Q: The target is a DUF4174 domain-containing protein from Algoriphagus sanaruensis, possibly just one domain of it: MIWMLFLLLVSFQETPQKPKDLVWKYRILIIQGRNEPKLFEETLKAEIEERKLALFWFSEGKLEKTIYPKRIDEASFLSLIEKKERWILIGLDGGKKAVGVEDPDFETLKKIIDSMPMRRLERSRNG

The starting design is a 75-residue minibinder: MKFSDKEVDDILSDLRSRLKYYKKEGDDEDLMEIMDEALKNFGVVVKRSENPEKYSKKLDALEKEHNEYVESIKQ

This is the structural model for those sequences.
């Protein structure tokens, strides 16, 4: 009985996140397709986190991998990407910044993100 | 590294949009801490801008608005 009350309290506190909950906190990269993108490698994690980038890979409508610490409302995130798109990049302001039909390439994504005003602000103390 | 007026204006526009956003969304501690860091970084941008005196006044206004909001929700 005590565990039931604890589970209810924890469940009540864990509302699945929606895209608006990430506005001004994270950039969002949504990828869809059966092939895993080459973005979940351990060697990329630091650069992804430095850019405040949350990653969500969907395969056949199901979230398969993510770099984001909380549960999400999968349908609301999946709705941000059109069926023909392999990936979409959403900026801190919640606006669409880029889309692609080919596999995502981190060097290309890094170049796009590093040109953004808020990314330049984040880096201003590095000279 | 120097920041052009356009680059500073783009950053300033985003900072103002962020401020309006979290004031509307209420007591979000994470967004306010993120704004504190952003304002410190903007100080560096202002010093390296083409017009430091102009943008210093804009930074002061942003800091005042942010600090007043943070104080108002501690009550």
């Amino acid at each position: 009985m005590i565990w039931m009350l604890f589970l209810l309290l924890v469940s009540f506190q864990e509302t699945p996140q929606k895209p608006k909950d990430l506005v001004w906190k994270y950039r969002i990269l949504i990828i869809q397709g059966r092939n895993e993108p080459k973005l979940f490698e351990e060697t990329l994690k630091a650069e992804i986190e430095e850019r405040k980038l949350a990653l969500f890979w969907f395969s056949e409508g199901k979230l398969e991998k993510t770099i984001y610490p909380k549960r999400i409302d999968e349908a609301s995130f999946l709705s941000l990407i059109e069926k023909k798109e392999r990936w979409i990049l959403i900026g801190l302001d919640g606006g669409k910044k880029a889309v692609g039909v080919e596999d995502p390439d981190f060097e290309t994504l890094k170049k796009i993100i590093d040109s953004m005003p808020m990314r330049r602000l984040e880096r201003s103390r590095n000279g | 590294m120097k920041f052009s007026d356009k680059e500073v204006d783009d950053i300033l526009s985003d900072l103002r949009s962020r401020l309006k956003y979290y004031k509307k969304e209420g007591d979000d501690e994470d967004l306010m801490e993120i704004m504190d860091e952003a304002l410190k970084n903007f100080g560096v941008v202002v010093k390296r801008s083409e017009n430091p005196e102009k943008y210093s006044k804009k930074l002061d206004a942003l800091e005042k608005e942010h600090n007043e909001y943070v104080e108002s929700i501690k009550q």

Where do they meet?

A: The site spans two stretches of the target. One holds K20 and the loop residues V23, W24 and K25. The other holds the helical residues P117, M118, R120, L121, E122 and S124, followed by R125 in a loop. The binder meets them mainly with its first two helices. Every structure and effect on binding described here comes from computation rather than experiment.

Q: Is E25M, in the binder's first helix, a favourable change for binding?

A: It is predicted to be neutral. Neither glutamate nor methionine keeps a lasting contact with the target here, so the starting design remains the parent sequence, the one each round builds on.

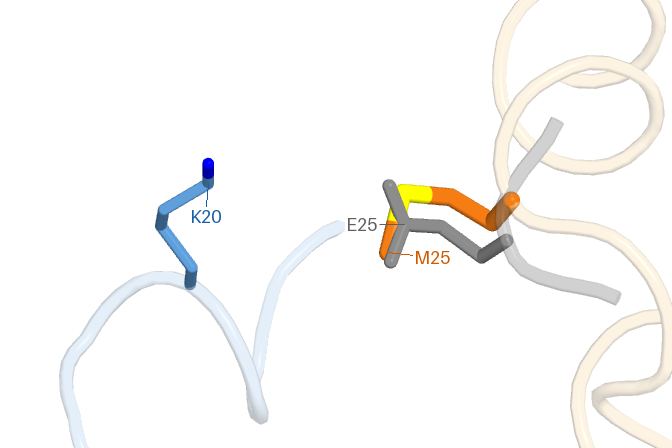
E25M near target K20, with the old side chain in gray, the new one in orange and the target's residues in blue. In every panel, a dashed line is a polar contact in that particular model; only those that persist from model to model count as bonds in the text.

Q: Does L31W, in the second helix, do anything to binding?

A: Yes, it greatly weakens predicted binding and is dropped. Leucine rests against target W24 and K25, while tryptophan holds neither, probably because it is too bulky. Binder Y22 gains contact with target W24, but binder N41 loses its hydrogen bond to the target's L121 backbone.

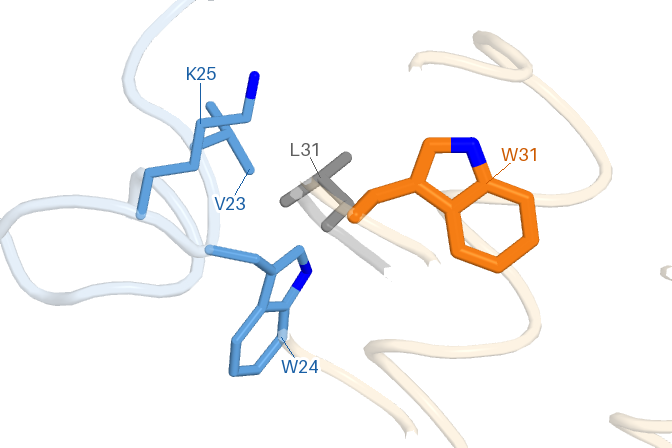
L31W beside target V23, W24 and K25.

Q: Is the A38E variant a stronger binder than the parent sequence?

A: No, it is modelled as equivalent, so alanine stays. This second-helix alanine only grazes target L121, whereas glutamate lies against both M118 and L121. Binder R18 also gains a hydrogen bond to the target's W24 backbone. Losses may offset this: binder I34 leaves target K25, and binder N41 and R48 lose hydrogen bonds to the target's backbone.

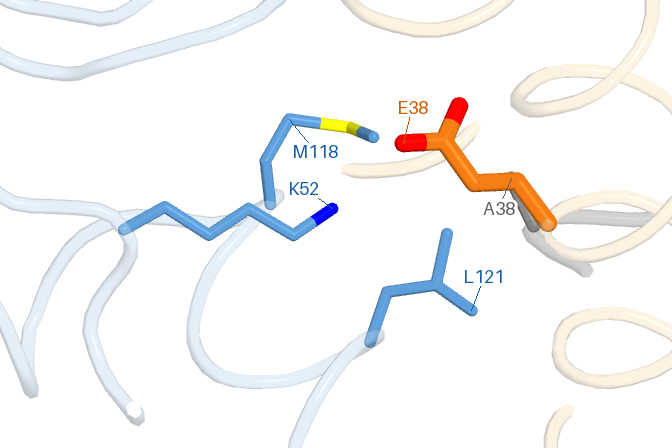
A38E with target K52, M118 and L121.

Q: Is R18E, in the first helix, a favourable substitution?

A: No, it is predicted to be highly unfavourable and is discarded. Arginine lies against target W24. The variant has no reliable placement on the target, so the cause is uncertain, but glutamate offers the ring less hydrocarbon and may bring a charge too close.

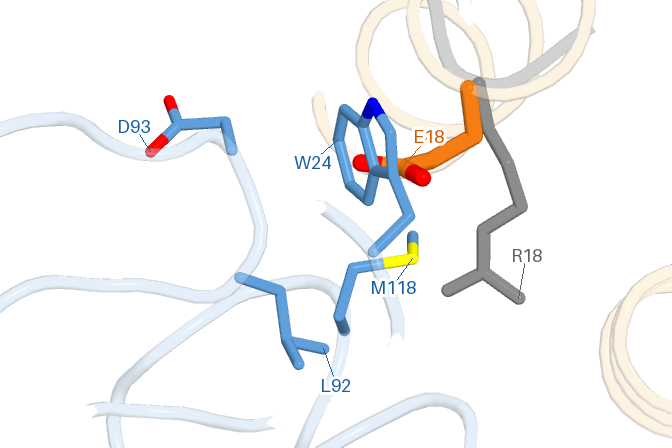
R18E laid onto the parent's pose, with target W24, L92, D93 and M118.

Q: Does R48N, in the second helix, affect binding at all?

A: Not really: predicted binding is about the same, and the parent sequence stands. Arginine's hydrogen bond to the backbone of target S124 goes, as does binder V44's contact with that serine. Asparagine makes no stable contact in return, so both interactions look dispensable.

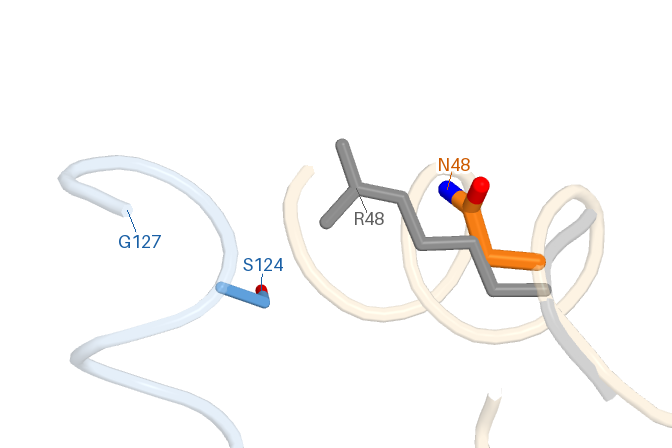
R48N near target S124 and G127.

Q: Does the L15D variant bind more strongly than the parent sequence?

A: No, it is computed to be far weaker, so leucine stays. From the first helix, leucine nestles against target M118 and L121, while aspartate only brushes M118. Binder D28 and L31 also lose their hold on the target's W24 and K25 loop. A short, charged side chain probably suits this greasy patch poorly, since burying it means stripping away its water.

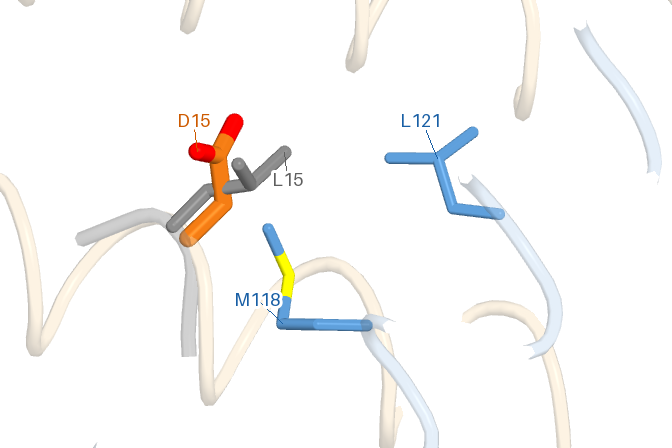
L15D facing target M118 and L121.

Q: Is R18N a favourable change?

A: No, the prediction is strongly unfavourable, and it is not kept. As with glutamate, no dependable bound arrangement emerges. Asparagine is neutral, so negative charge cannot explain both results. More likely, both lack the long nonpolar stem that arginine can lay against target W24.

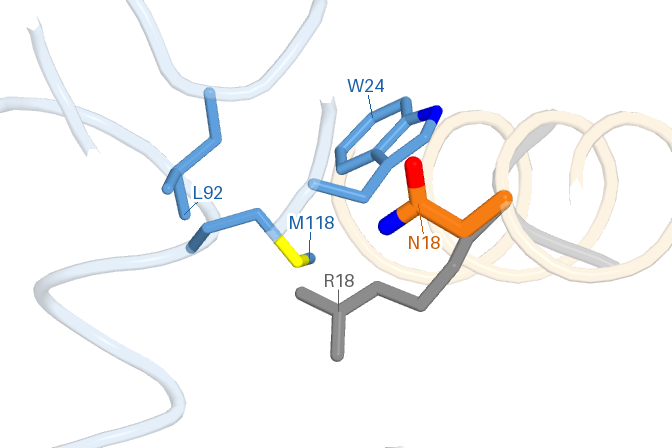
R18N laid onto the parent's pose, with target W24, L92 and M118.

Q: Does R48I make any difference to binding?

A: Yes, it sharply weakens predicted binding and is rejected. The variant cannot be placed with confidence, so contacts offer no explanation. Losing the hydrogen bond to target S124 seems insufficient, because asparagine loses it harmlessly. Perhaps this helical position tolerates a polar side chain better than a branched, hydrophobic one.

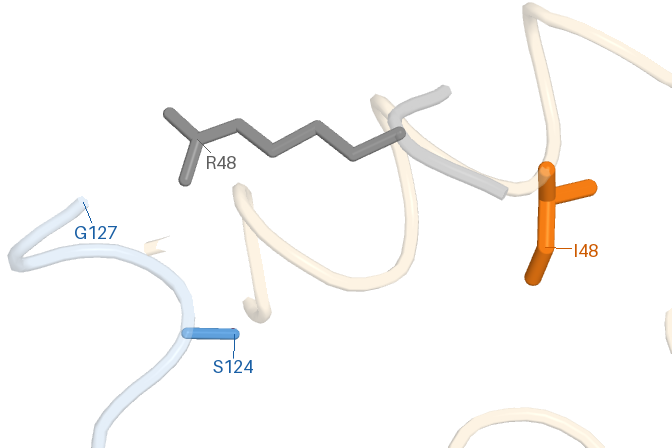
R48I laid onto the parent's pose, with target S124 and G127.

Q: Is the D30E variant a stronger binder than the parent sequence?

A: Yes, it is predicted to be stronger, and it becomes the new parent sequence. Aspartate, early in the second helix, hardly reaches target K25. Glutamate both lies against that lysine and forms a salt bridge with it. The charge is unchanged, so the gain probably comes from the reach of one extra methylene group.

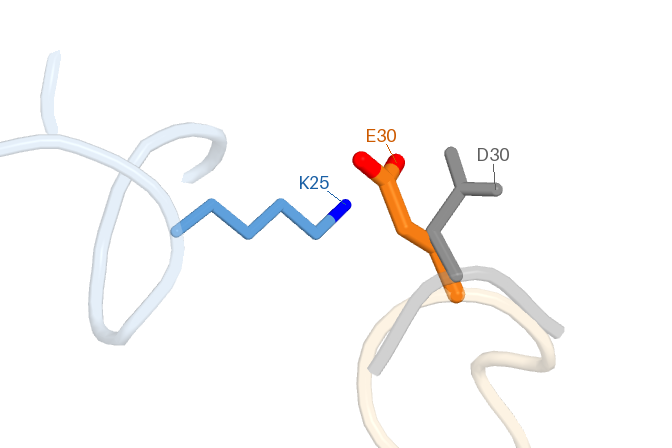
D30E beside target K25.

Q: Is Y21R, in the first helix, favourable for binding?

A: No, it is computed to be very unfavourable, so tyrosine stays. Tyrosine covers target V23 and W24 and hydrogen-bonds to the backbone of K20. The arginine variant yields no trustworthy pose. Presumably a flexible, charged chain cannot replace a flat ring tipped with a hydroxyl.

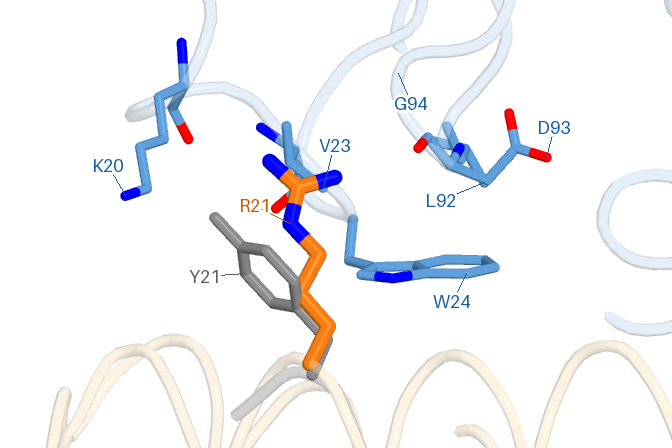
Y21R laid onto the parent's pose, with target residues including K20, V23 and W24.

Q: Does E37Q, in the second helix, do anything to binding?

A: Not really, it is neutral in the prediction and is not adopted. Glutamate forms a salt bridge with target R125, which glutamine merely skims, and binder N41 loses a hydrogen bond to the same arginine. These pairings seem to add little, perhaps because water competes for them.

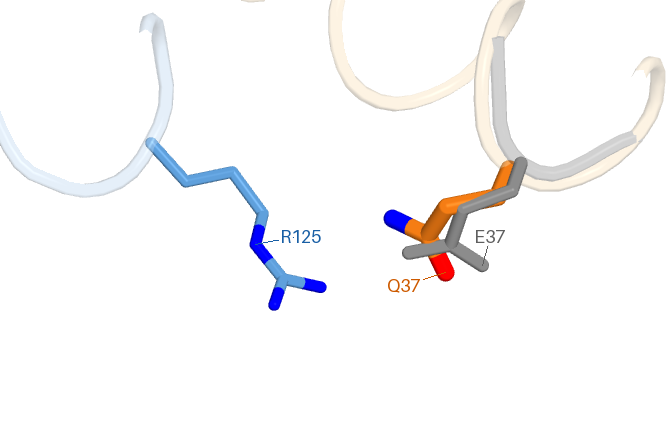
E37Q beside target R125.

Q: Is the D28W variant stronger than the parent sequence?

A: No, its modelled binding is weaker, so aspartate stays. From the loop between the helices, aspartate forms a salt bridge with target K25, while tryptophan finds no lasting partner. That charge pair appears useful even with binder E30 present.

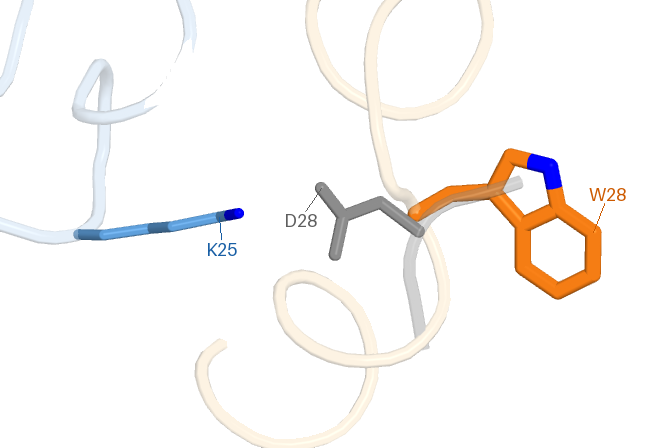
D28W near target K25.

Q: Is I34V, in the second helix, a favourable substitution?

A: No, it is predicted to be far worse and is dropped. Isoleucine presses against target K25, whereas valine only grazes target W24 and K52. Binder S17 loses contact with target W24, although binder F3 gains one with target S124. Valine is just one carbon smaller, which suggests that the fit here is exacting.

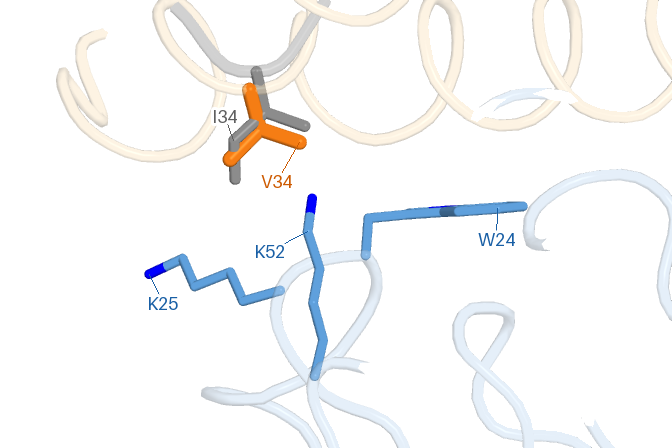
I34V with target W24, K25 and K52.

Q: Does V45F, further along that helix, change binding?

A: Yes, it weakens predicted binding, so valine stays. Valine scarcely meets target L121 and S124, while phenylalanine sits against both and R120 too. Binder D14 also gains contact with target P117. However, binder L15 comes off target L121, and binder N41 loses its hydrogen bonds to target L121 and S124. The ring may win its contacts by displacing more useful ones.

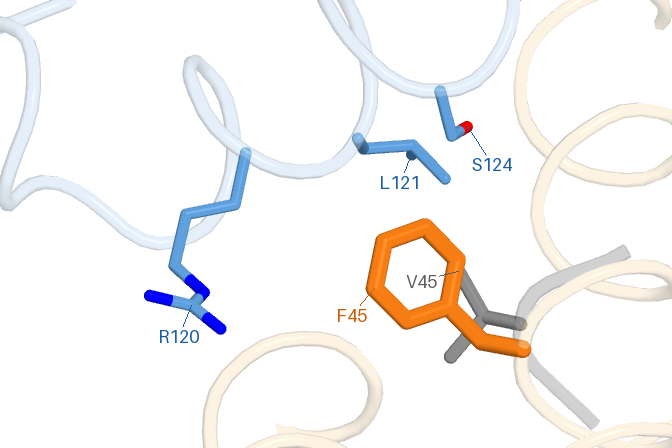
V45F with target R120, L121 and S124.

Q: Is the L31R variant a stronger binder than the parent sequence?

A: No, it is expected to be weaker and is set aside. Arginine hydrogen-bonds to the backbone of target K20, D21 and V23 and still touches K25, but it puts a positive charge beside that lysine. Target W24 loses contact with both this position and binder S17. Together with L31W, this suggests a need for a medium-sized hydrophobic side chain.

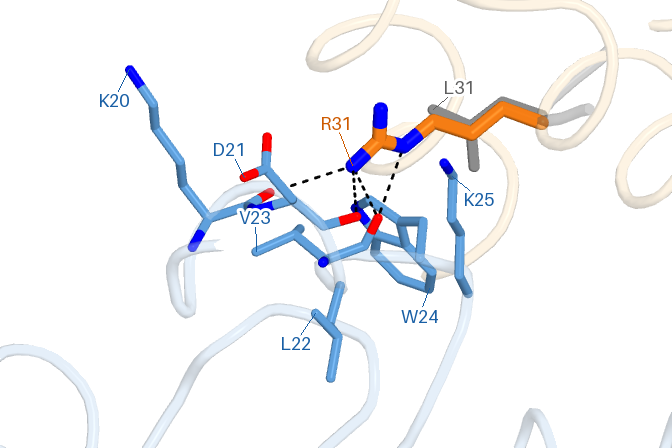
L31R beside the target stretch from K20 to K25.

Q: Is R18M a favourable change for binding?

A: Yes, it is predicted to be favourable, and it joins D30E in the parent sequence. Methionine lies against target W24 as arginine does. Binder I11 loses contact with target M118, and binder N41 loses its hydrogen bond to the target's L121 backbone, so the contacts alone do not explain the gain. Plausibly, methionine supplies the nonpolar length that glutamate and asparagine lack, without the cost of partly burying arginine's charge.

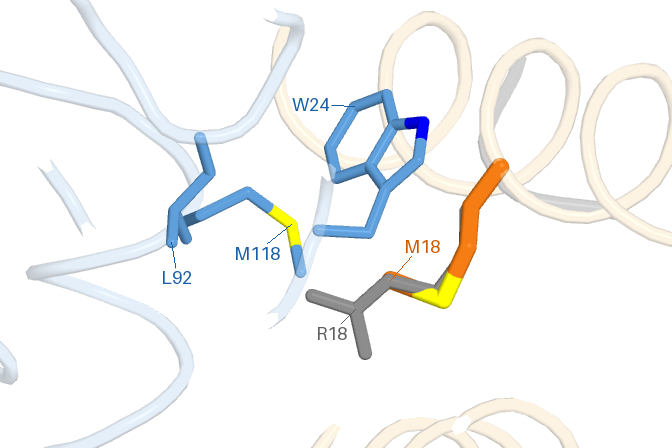
R18M with target W24, L92 and M118.

Q: Does N41D, in the second helix, do anything to binding?

A: Not really, computed binding is about equal, so asparagine stays. Aspartate keeps the contacts with target L121 and R125 and the backbone hydrogen bond to S124, and adds a salt bridge with R125. Meanwhile binder L15 leaves target L121 and binder V44 leaves target R125, which may cancel any benefit.

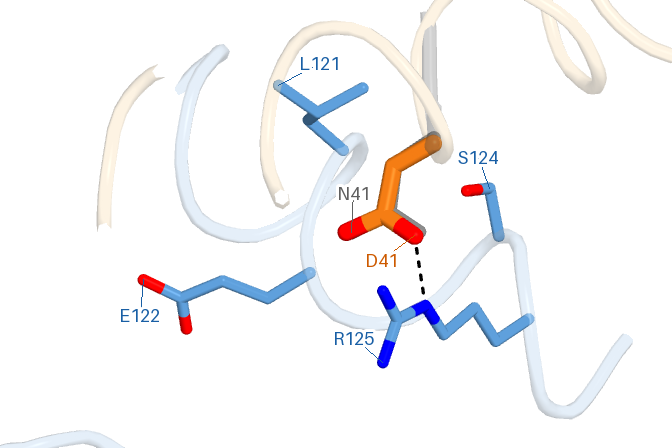
N41D with target L121, E122, S124 and R125.

Q: Which design comes out best across the rounds?

A: The one carrying D30E and R18M. It is predicted to bind far better than the start, with a confidently modelled interface. Its sequence is: MKFSDKEVDDILSDLRSMLKYYKKEGDDEELMEIMDEALKNFGVVVKRSENPEKYSKKLDALEKEHNEYVESIKQ

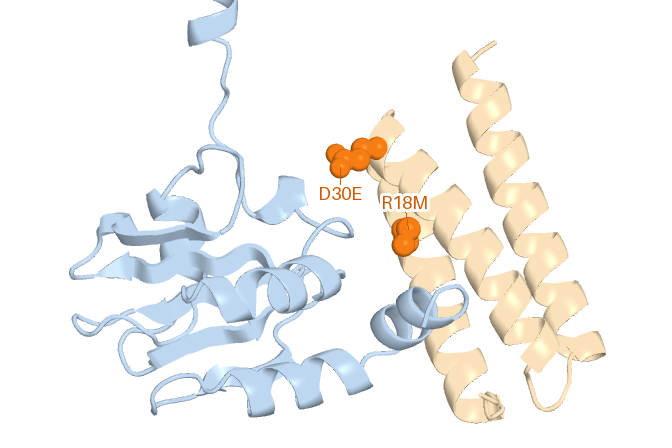
The final complex, with the target in pale blue, the binder in pale orange and the substituted side chains M18 and E30 as orange spheres.

Q: What does this target want from a binder?

A: The predictions favour a close, largely nonpolar fit around target W24 and K25. On the binder, that means methionine at 18, tyrosine at 21, leucine at 31 and isoleucine at 34. They also favour acidic side chains that reach target K25, namely aspartate at 28 and glutamate at 30, and a leucine at 15 against target M118 and L121.

The polar contacts near target S124 and R125 seem to matter less: removing the salt bridge at binder position 37, adding one at 41 or placing asparagine at 48 barely shifts predicted binding. The predictions disfavour short polar or acidic residues at 15 and 18, arginine at 21 or 31, a smaller side chain at 34, isoleucine at 48, and large aromatic rings at 28, 31 or 45, even where the newcomer makes extra contacts of its own.